The target is 3-oxoacyl-[acyl-carrier-protein] reductase from Moniliophthora roreri.

Target sequence: MSESGIALVTGAGQGIGRAIAIQLARDGFDVALNDIPLNSDKLNAVCEEVKSIGRKSAMFLGDVSAEEDVKAMVEGVVKEWGELNVMVANAGIAKYAPITESTPPTLPLFYLPRR

Starting nanobody, numbered sequentially along the chain: QVQLQESGGGLVQAGGSLRLSCAASGYIDSIYLMGWYRQAPGKEREFVAAISSGGRTYYADSVKGRFTISRDNAKNTVYLQMNSLKPEDTAVYYCAAYVYSPDKYGYWGQGTQVTVSS

This is the structural model for those sequences.
């Protein structure tokens, strides 16, 4: 059972996306991980790393530039995992501006309503 | 659960062609991506190609332009057309299917041997 909820991190197979996924796991999130199929081996390594921290994780492969694939992925996570509390859109652009000013963000974050 | 049945492997001369098939059964409505990986003796398994339920295709650089993945939605079958085969393509080819599940999100076939002789 997650302590902090369910997070989805896009582009999670390497770089900043990987680092965010690992930190969310340390913060008590179960973490759904997205990357393109070409990076599935790298993504699997991150998935196992999250599990080694003691959290649940799974891979969701797809190109997040396609709106229909993003919608299907979010709907699939909510349906099969029960909720989605945090989504980190780590596609290399800042689509989701920071909401609070008390701590400077390093990447855009947003929250989805609990279902 | 999902079951995958591969077919079409075999021995072929370099420069030749071969078509692999992978038929999916079981909880197939939840499959969002199907594809192929391969593993040569003594090497790590590597990604080859994939196709989403929406028809988007993905290819490894090593096979781009030579291999074509396609899907027959009525048969829940994906095909890998392999042209201009090289000895380096020799491997066991595994079909994979991915579903949205926190527990078991990936399924694998038994593998089919492709051998390309020079």
């Amino acid at each position: 059972m997650s302590e902090s909820g369910i997070a989805l991190v896009t582009g999670a197979g390497q770089g900043i996306g990987r680092a965010i996924a690992i930190q969310l796991a340390r913060d008590g999130f179960d973490v759904a991980l997205n990357d393109i199929p070409l990076n599935s081996d790298k993504l699997n390594a991150v998935c196992e790393e999250v599990k080694s921290i003691g959290r649940k994780s799974a891979m969701f492969l797809g190109d997040v530039s396609a709106e229909e694939d993003v919608k299907a992925m979010v709907e699939g996570v909510v349906k099969e995992w029960g909720e989605l509390n945090v989504m980190v859109a780590n596609a290399g652009i800042a689509k989701y501006a920071p909401i609070t000013e008390s701590t400077p963000p390093t990447l855009p974050l947003f929250y989805l309503p609990r279902r | 659960q999902v079951q995958l049945q591969e077919s079409g492997g075999g021995l072929v001369q370099a420069g030749g062609s071969l078509r692999l098939s992978c038929a999916a059964s079981g909880y197939i409505d939840s499959i969002y991506l199907m594809g192929w990986y391969r593993q040569a003796p003594g090497k790590e398994r590597e990604f080859v190609a994939a196709i989403s339920s929406g028809g988007r295709t993905y290819y490894a650089d090593s096979v781009k332009g030579r291999f074509t993945i396609s899907r027959d939605n009525a048969k829940n079958t994906v095909y890998l057309q392999m042209n201009s085969l090289k000895p380096e393509d020799t491997a066991v080819y595994y079909c994979a299917a991915y579903v949205y599940s926190p527990d078991k999100y990936g399924y694998w076939g038994q593998g089919t041997q492709v051998t390309v002789s020079s």

All structures and binding effects here are computed predictions, so experiments might show otherwise.

Versus the starting design, the first incumbent, R56D is predicted to bind worse. Arg56, in the binder's CDR2 loop, forms a salt bridge with Asp69 on a target helix. Aspartate reverses the charge and finds no lasting partner, which probably explains the loss.

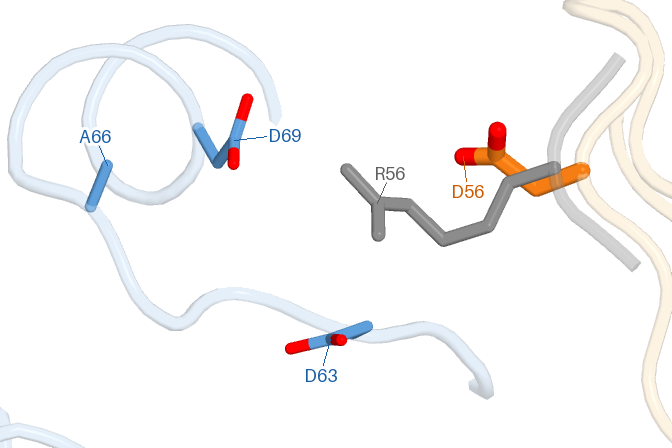
R56D is shown with the old side chain in gray, the new one in orange, and target Asp63, Ala66 and Asp69 in blue. Throughout, dashed lines are the polar contacts of just the one model drawn; the discussion ignores those that don't recur across predictions.

Next to the incumbent, the L33E variant is expected to bind far worse. Leu33, in CDR1, rests against target Pro37 and Leu61. The variant cannot be placed reliably on the target, plausibly because these nonpolar neighbors cannot compensate a carboxylate for the water it sheds.

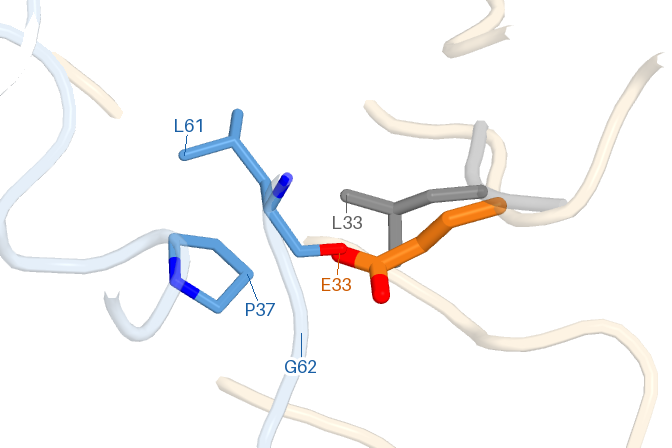
L33E is shown with target Pro37, Leu61 and Gly62.

Under S101Y, predicted affinity goes down. Ser101, in CDR3, only grazes target Ala58, Phe60, Glu80 and Trp81, whereas tyrosine settles against Glu80. The contacts do not explain why this is worse.

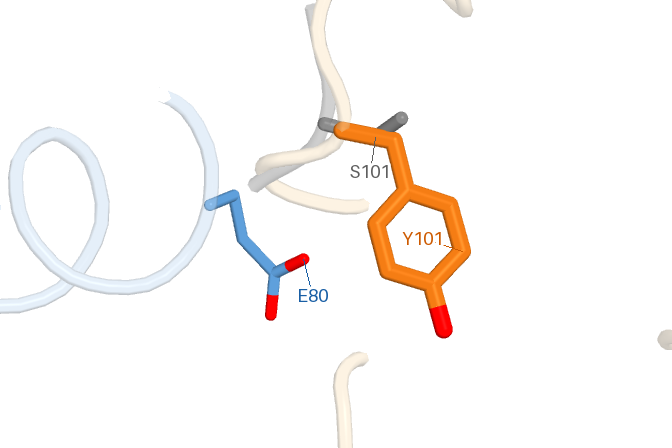
S101Y is shown beside target Glu80.

If Y59N is made, the binder is expected to bind about equally well. Both side chains at this CDR2 position merely brush target Leu38, so the ring seems to contribute little. The incumbent stays.

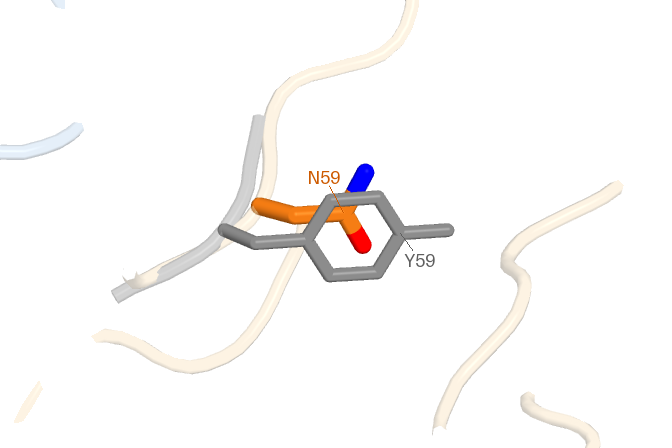
Y59N is shown with no target residue near enough to draw.

Relative to the incumbent, Y32D+Y59F greatly weakens the modelled association. Tyr32, in CDR1, lies against target strand residues Phe60 and Leu61 and hydrogen bonds to the Leu61 backbone. The variant has no dependable binding geometry. Losing Tyr32 is the likelier cause, since binder position 59 tolerates asparagine, but neither mutation is tested alone.

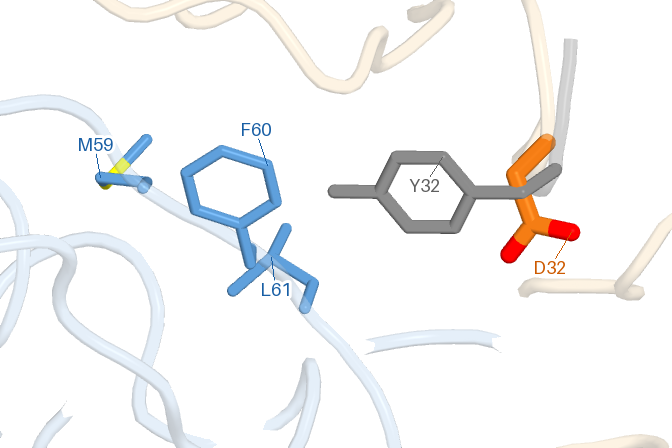
Y32D is shown with target Met59, Phe60 and Leu61.

Computationally, the binder carrying Y100D binds less favorably than the incumbent. Tyr100, in CDR3, spans target Phe60 on the strand and Met73 and Gly76 on a helix. Aspartate, short and charged, gives up this nonpolar patch and only skims target Glu80. New hydrogen bonds from binder Arg56 and Tyr105 apparently do not compensate.

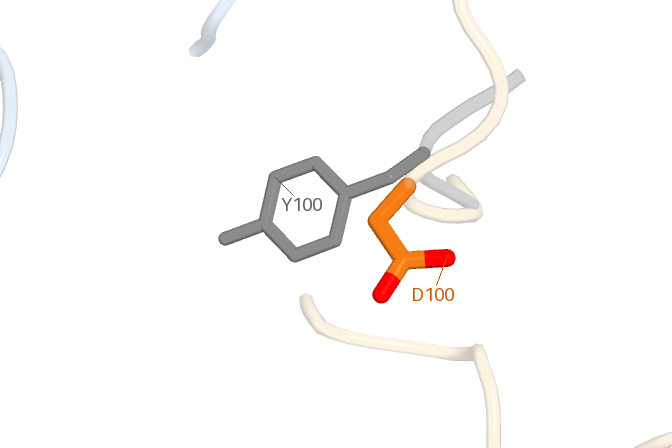
Y100D is shown with the old binder laid onto the new pose and no target residue near enough to draw.

Versus the incumbent, Y98F+V99Y is predicted to bind better. In CDR3, Phe98 keeps the contact with target Leu61, while Tyr99, like the valine before it, hardly reaches target Phe60. Elsewhere, binder Tyr105 gains a hydrogen bond to target Lys51, and binder Glu44 approaches the like-charged target Asp41. Removing a hydroxyl beside a leucine may help, but the two mutations cannot be credited separately. Both are carried forward.

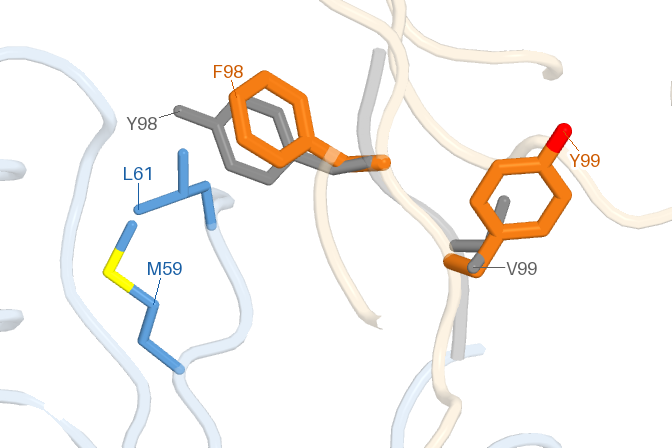
Y98F+V99Y is shown with target Met59 and Leu61.

Next to the new incumbent, the Y100S variant is predicted to bind far worse. Binder Tyr100 now covers target Phe60, Met73, Gly76 and Glu80, and its backbone hydrogen bonds to target Trp81. Serine retains only glancing contact with Phe60 and Glu80. Because a neutral replacement also does poorly, the missing ring probably matters apart from any charge.

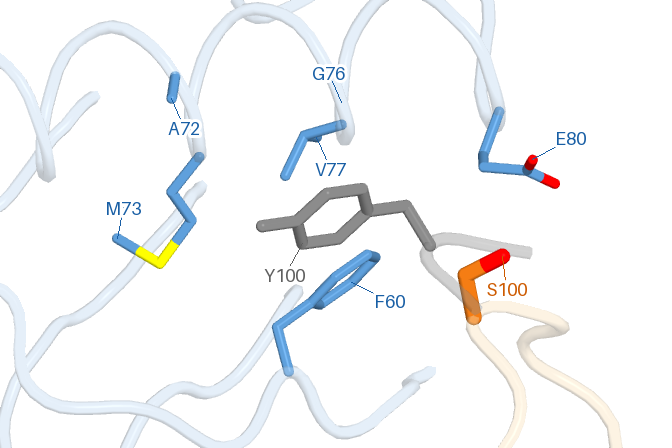
Y100S is shown with target Phe60, Ala72, Met73, Gly76, Val77 and Glu80.

Under Y58W+F98D, computed affinity falls sharply. Tyr58, in CDR2, lies against target loop residues Pro37, Gly62 and Asp63 and hydrogen bonds to the Asp63 backbone, while binder Phe98 meets target Leu61. No trustworthy complex emerges for the variant. A charge beside Leu61 is a plausible cause, although the bulkier tryptophan may contribute.

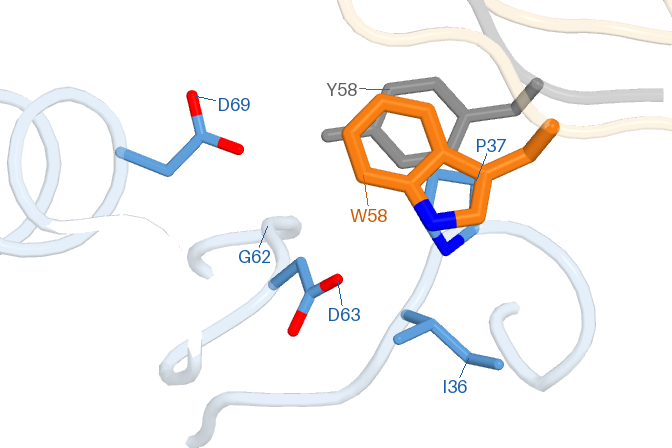
Y58W is shown with target Ile36, Pro37, Gly62, Asp63 and Asp69.

If R56K is made, the binder is expected to bind about as well as before. Lysine preserves the salt bridge to target Asp69. Taken with R56D, this suggests that positive charge matters more here than side chain shape. The incumbent keeps arginine.

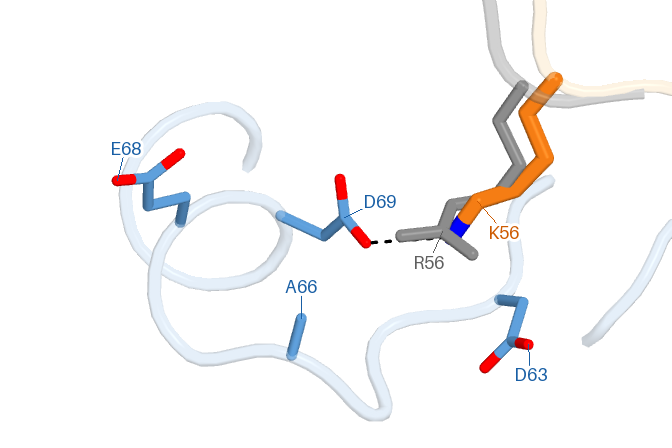
R56K is shown with target Asp63, Ala66, Glu68 and Asp69.

Relative to the incumbent, S52M strengthens the predicted association. Ser52, in CDR2, has no consistent partner, and the longer methionine just reaches target Leu61 and Asp69. The benefit may be indirect: binder Tyr32 gains a hydrogen bond to the target Met59 backbone, binder Arg56 a salt bridge to target Glu68, and binder Tyr58 a hydrogen bond to target Asp69. Binder Tyr105 loses its bond to target Lys51. S52M is carried forward.

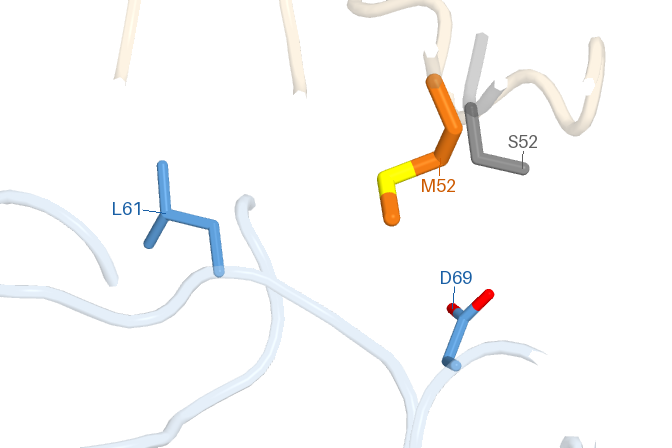
S52M is shown with target Leu61 and Asp69.

Computationally, the binder carrying Y32E+F98G binds far less favorably than the incumbent. Binder Tyr32 and Phe98 together cover the target strand from Met59 to Leu61, and without them the bound arrangement is uncertain. Glutamate puts charge by a nonpolar surface and glycine leaves no side chain, so either could be responsible.

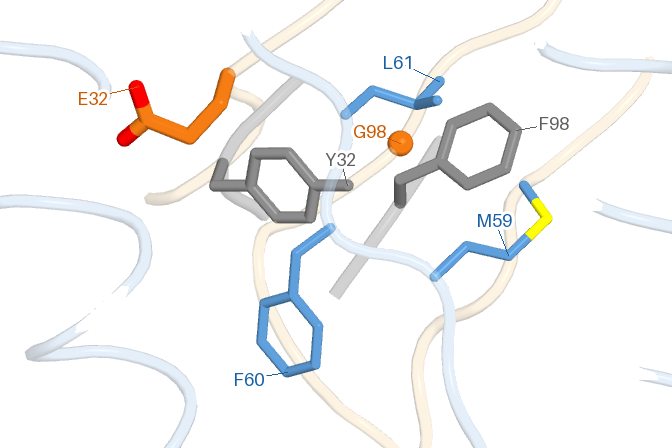
Y32E+F98G is shown with target Met59, Phe60 and Leu61.

Versus the incumbent, Y32W is predicted to bind much worse. Tryptophan still meets target Leu61 and reaches Ala72 and Met73, but it loses tyrosine's contact with Phe60 and its hydrogen bonds to the Met59 and Leu61 backbone. An aromatic ring alone seems insufficient, probably because tyrosine both fits the strand and satisfies its polar backbone groups.

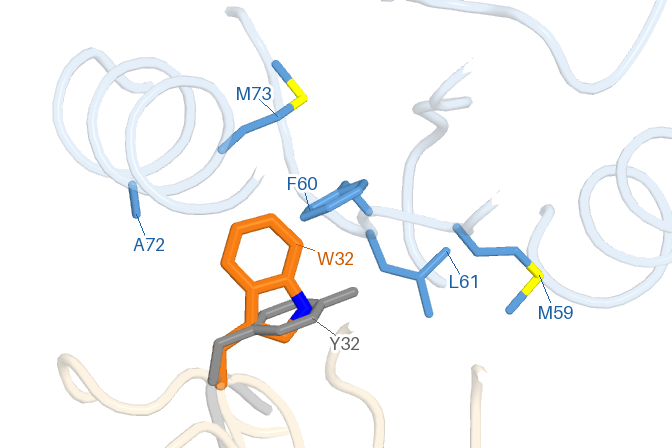
Y32W is shown with target Met59, Phe60, Leu61, Ala72 and Met73.

Next to the incumbent, the Y58D variant is predicted to bind better. Aspartate gives up the ring's packing against target Pro37, Gly62 and Asp63 and its hydrogen bonds to Asp63 and Asp69, keeping only a faint touch on Pro37. Binder Tyr100 regains contact with target Glu80, while binder Arg56 loses its bridge to target Glu68. These changes, mostly losses, do not account for the improvement. Y58D joins the incumbent.

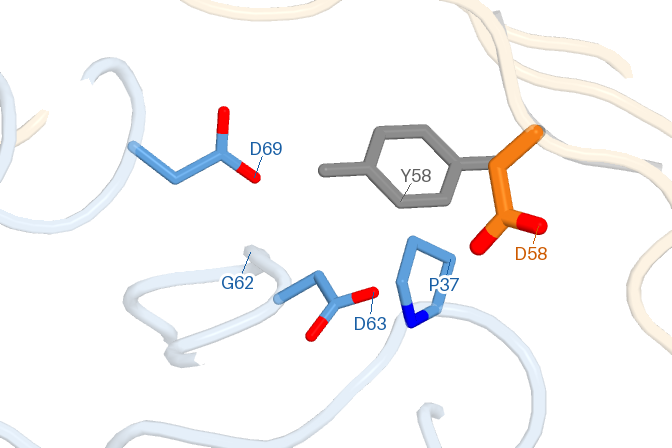
Y58D is shown with target Pro37, Gly62, Asp63 and Asp69.

Under Y100D, now made in this incumbent, predicted affinity drops steeply. Binder Tyr100 here lies across target Phe60, Ala72, Met73, Gly76 and Glu80, and the variant has no well-defined docking position. As before, a small side chain seems unable to replace the ring between strand and helix.

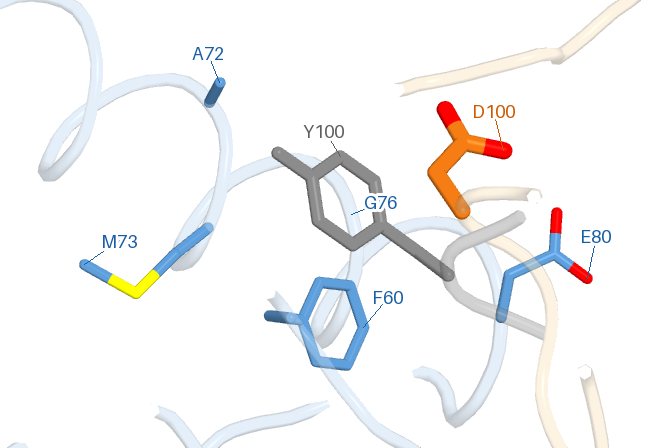
Y100D is shown with target Phe60, Ala72, Met73, Gly76 and Glu80.

If Y99H is made, the binder is expected to bind far worse. Either ring makes only marginal contact with target Met59, so direct contacts offer no explanation. Further along CDR3, however, Pro102 loses target Lys56 and Tyr105 loses target Ser57. Binder Tyr99 may help hold the loop in shape.

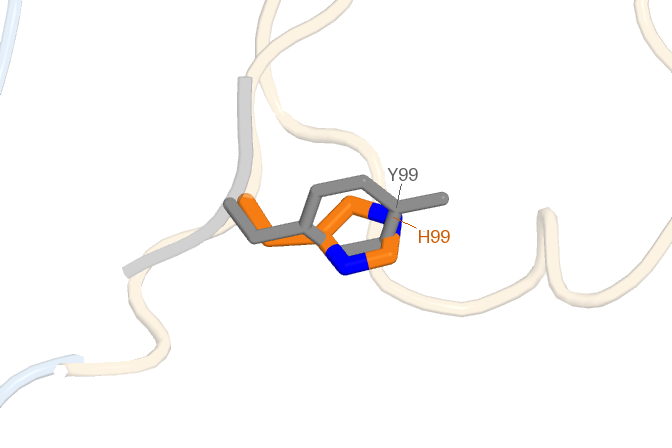
Y99H is shown with no target residue near enough to draw.

Relative to the present incumbent, L33E greatly weakens the computed association. Binder Leu33 still sits against target Leu61, and glutamate again leaves the complex unresolved. The accumulated mutations apparently do not make a charge acceptable here.

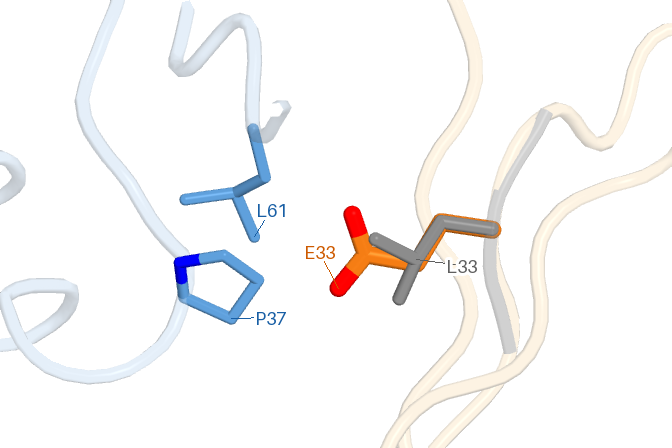
L33E is shown with target Pro37 and Leu61, the variant laid onto the earlier design's pose.

Computationally, the binder carrying P102T+D103E binds much less favorably than the incumbent. In CDR3, Pro102 nestles against target Lys56, Glu80 and Trp81, while Asp103 touches target Lys56 and hydrogen bonds to the target Ser57 backbone through both main chain and side chain. Threonine keeps only Trp81, and glutamate makes no persistent contact. Proline's rigidity and aspartate's shorter reach may both matter, but their effects are not separated.

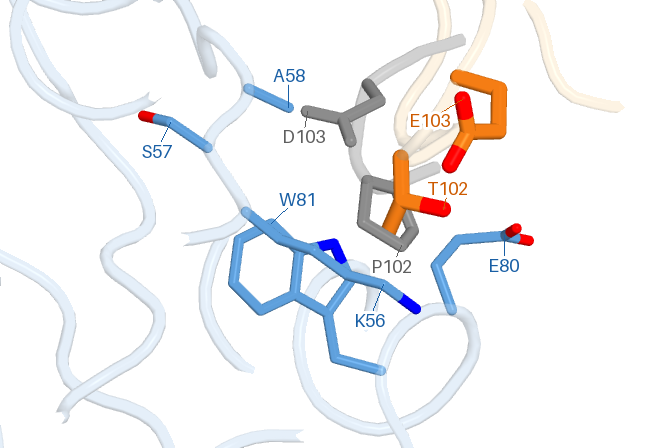
P102T+D103E is shown with target Lys56, Ser57, Ala58, Glu80 and Trp81.

The best design overall carries S52M+Y58D+Y98F+V99Y. It is predicted to bind far better than the starting nanobody, and its interface is modelled with confidence.

Final sequence: QVQLQESGGGLVQAGGSLRLSCAASGYIDSIYLMGWYRQAPGKEREFVAAIMSGGRTDYADSVKGRFTISRDNAKNTVYLQMNSLKPEDTAVYYCAAFYYSPDKYGYWGQGTQVTVSS

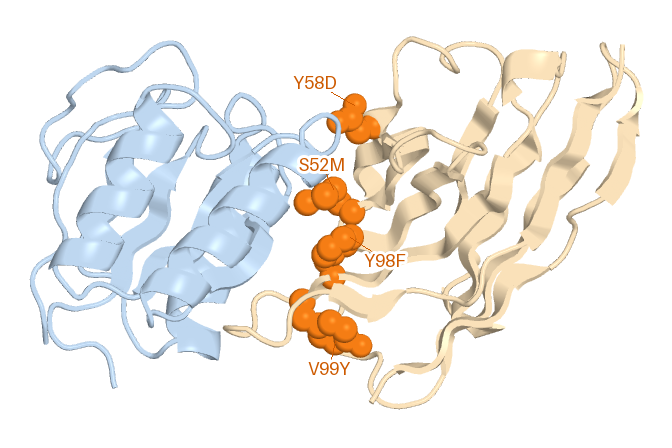
The final complex is shown with the target in pale blue, the binder in pale orange, and the side chains changed by S52M+Y58D+Y98F+V99Y as orange spheres.

The predictions favor a binder that covers the target strand from Met59 to Leu61 with aromatic and nonpolar side chains. On the binder, that means tyrosine at 32 for packing and hydrogen bonds to the strand's backbone, leucine at 33, phenylalanine at 98, and tyrosine at 100 to reach the neighboring helix. A positive charge at binder position 56, arginine or lysine, pairs with target Asp69.

Around this core, the favored CDR3 keeps Tyr99, Pro102, Asp103 and Tyr105, the last three lining target residues 56 to 59. Framework Tyr37 and Phe47 meet target Ser40, Pro37 and Leu38, although they, like binder Tyr105, are untested by mutation. Binder Met52 and Asp58 are favored despite little direct contact, for reasons that remain uncertain.

The binder changes to avoid are acidic residues facing the nonpolar strand or target Asp69, small residues at 100, tryptophan at 32, histidine at 99, tyrosine at 101, and the paired P102T+D103E mutations.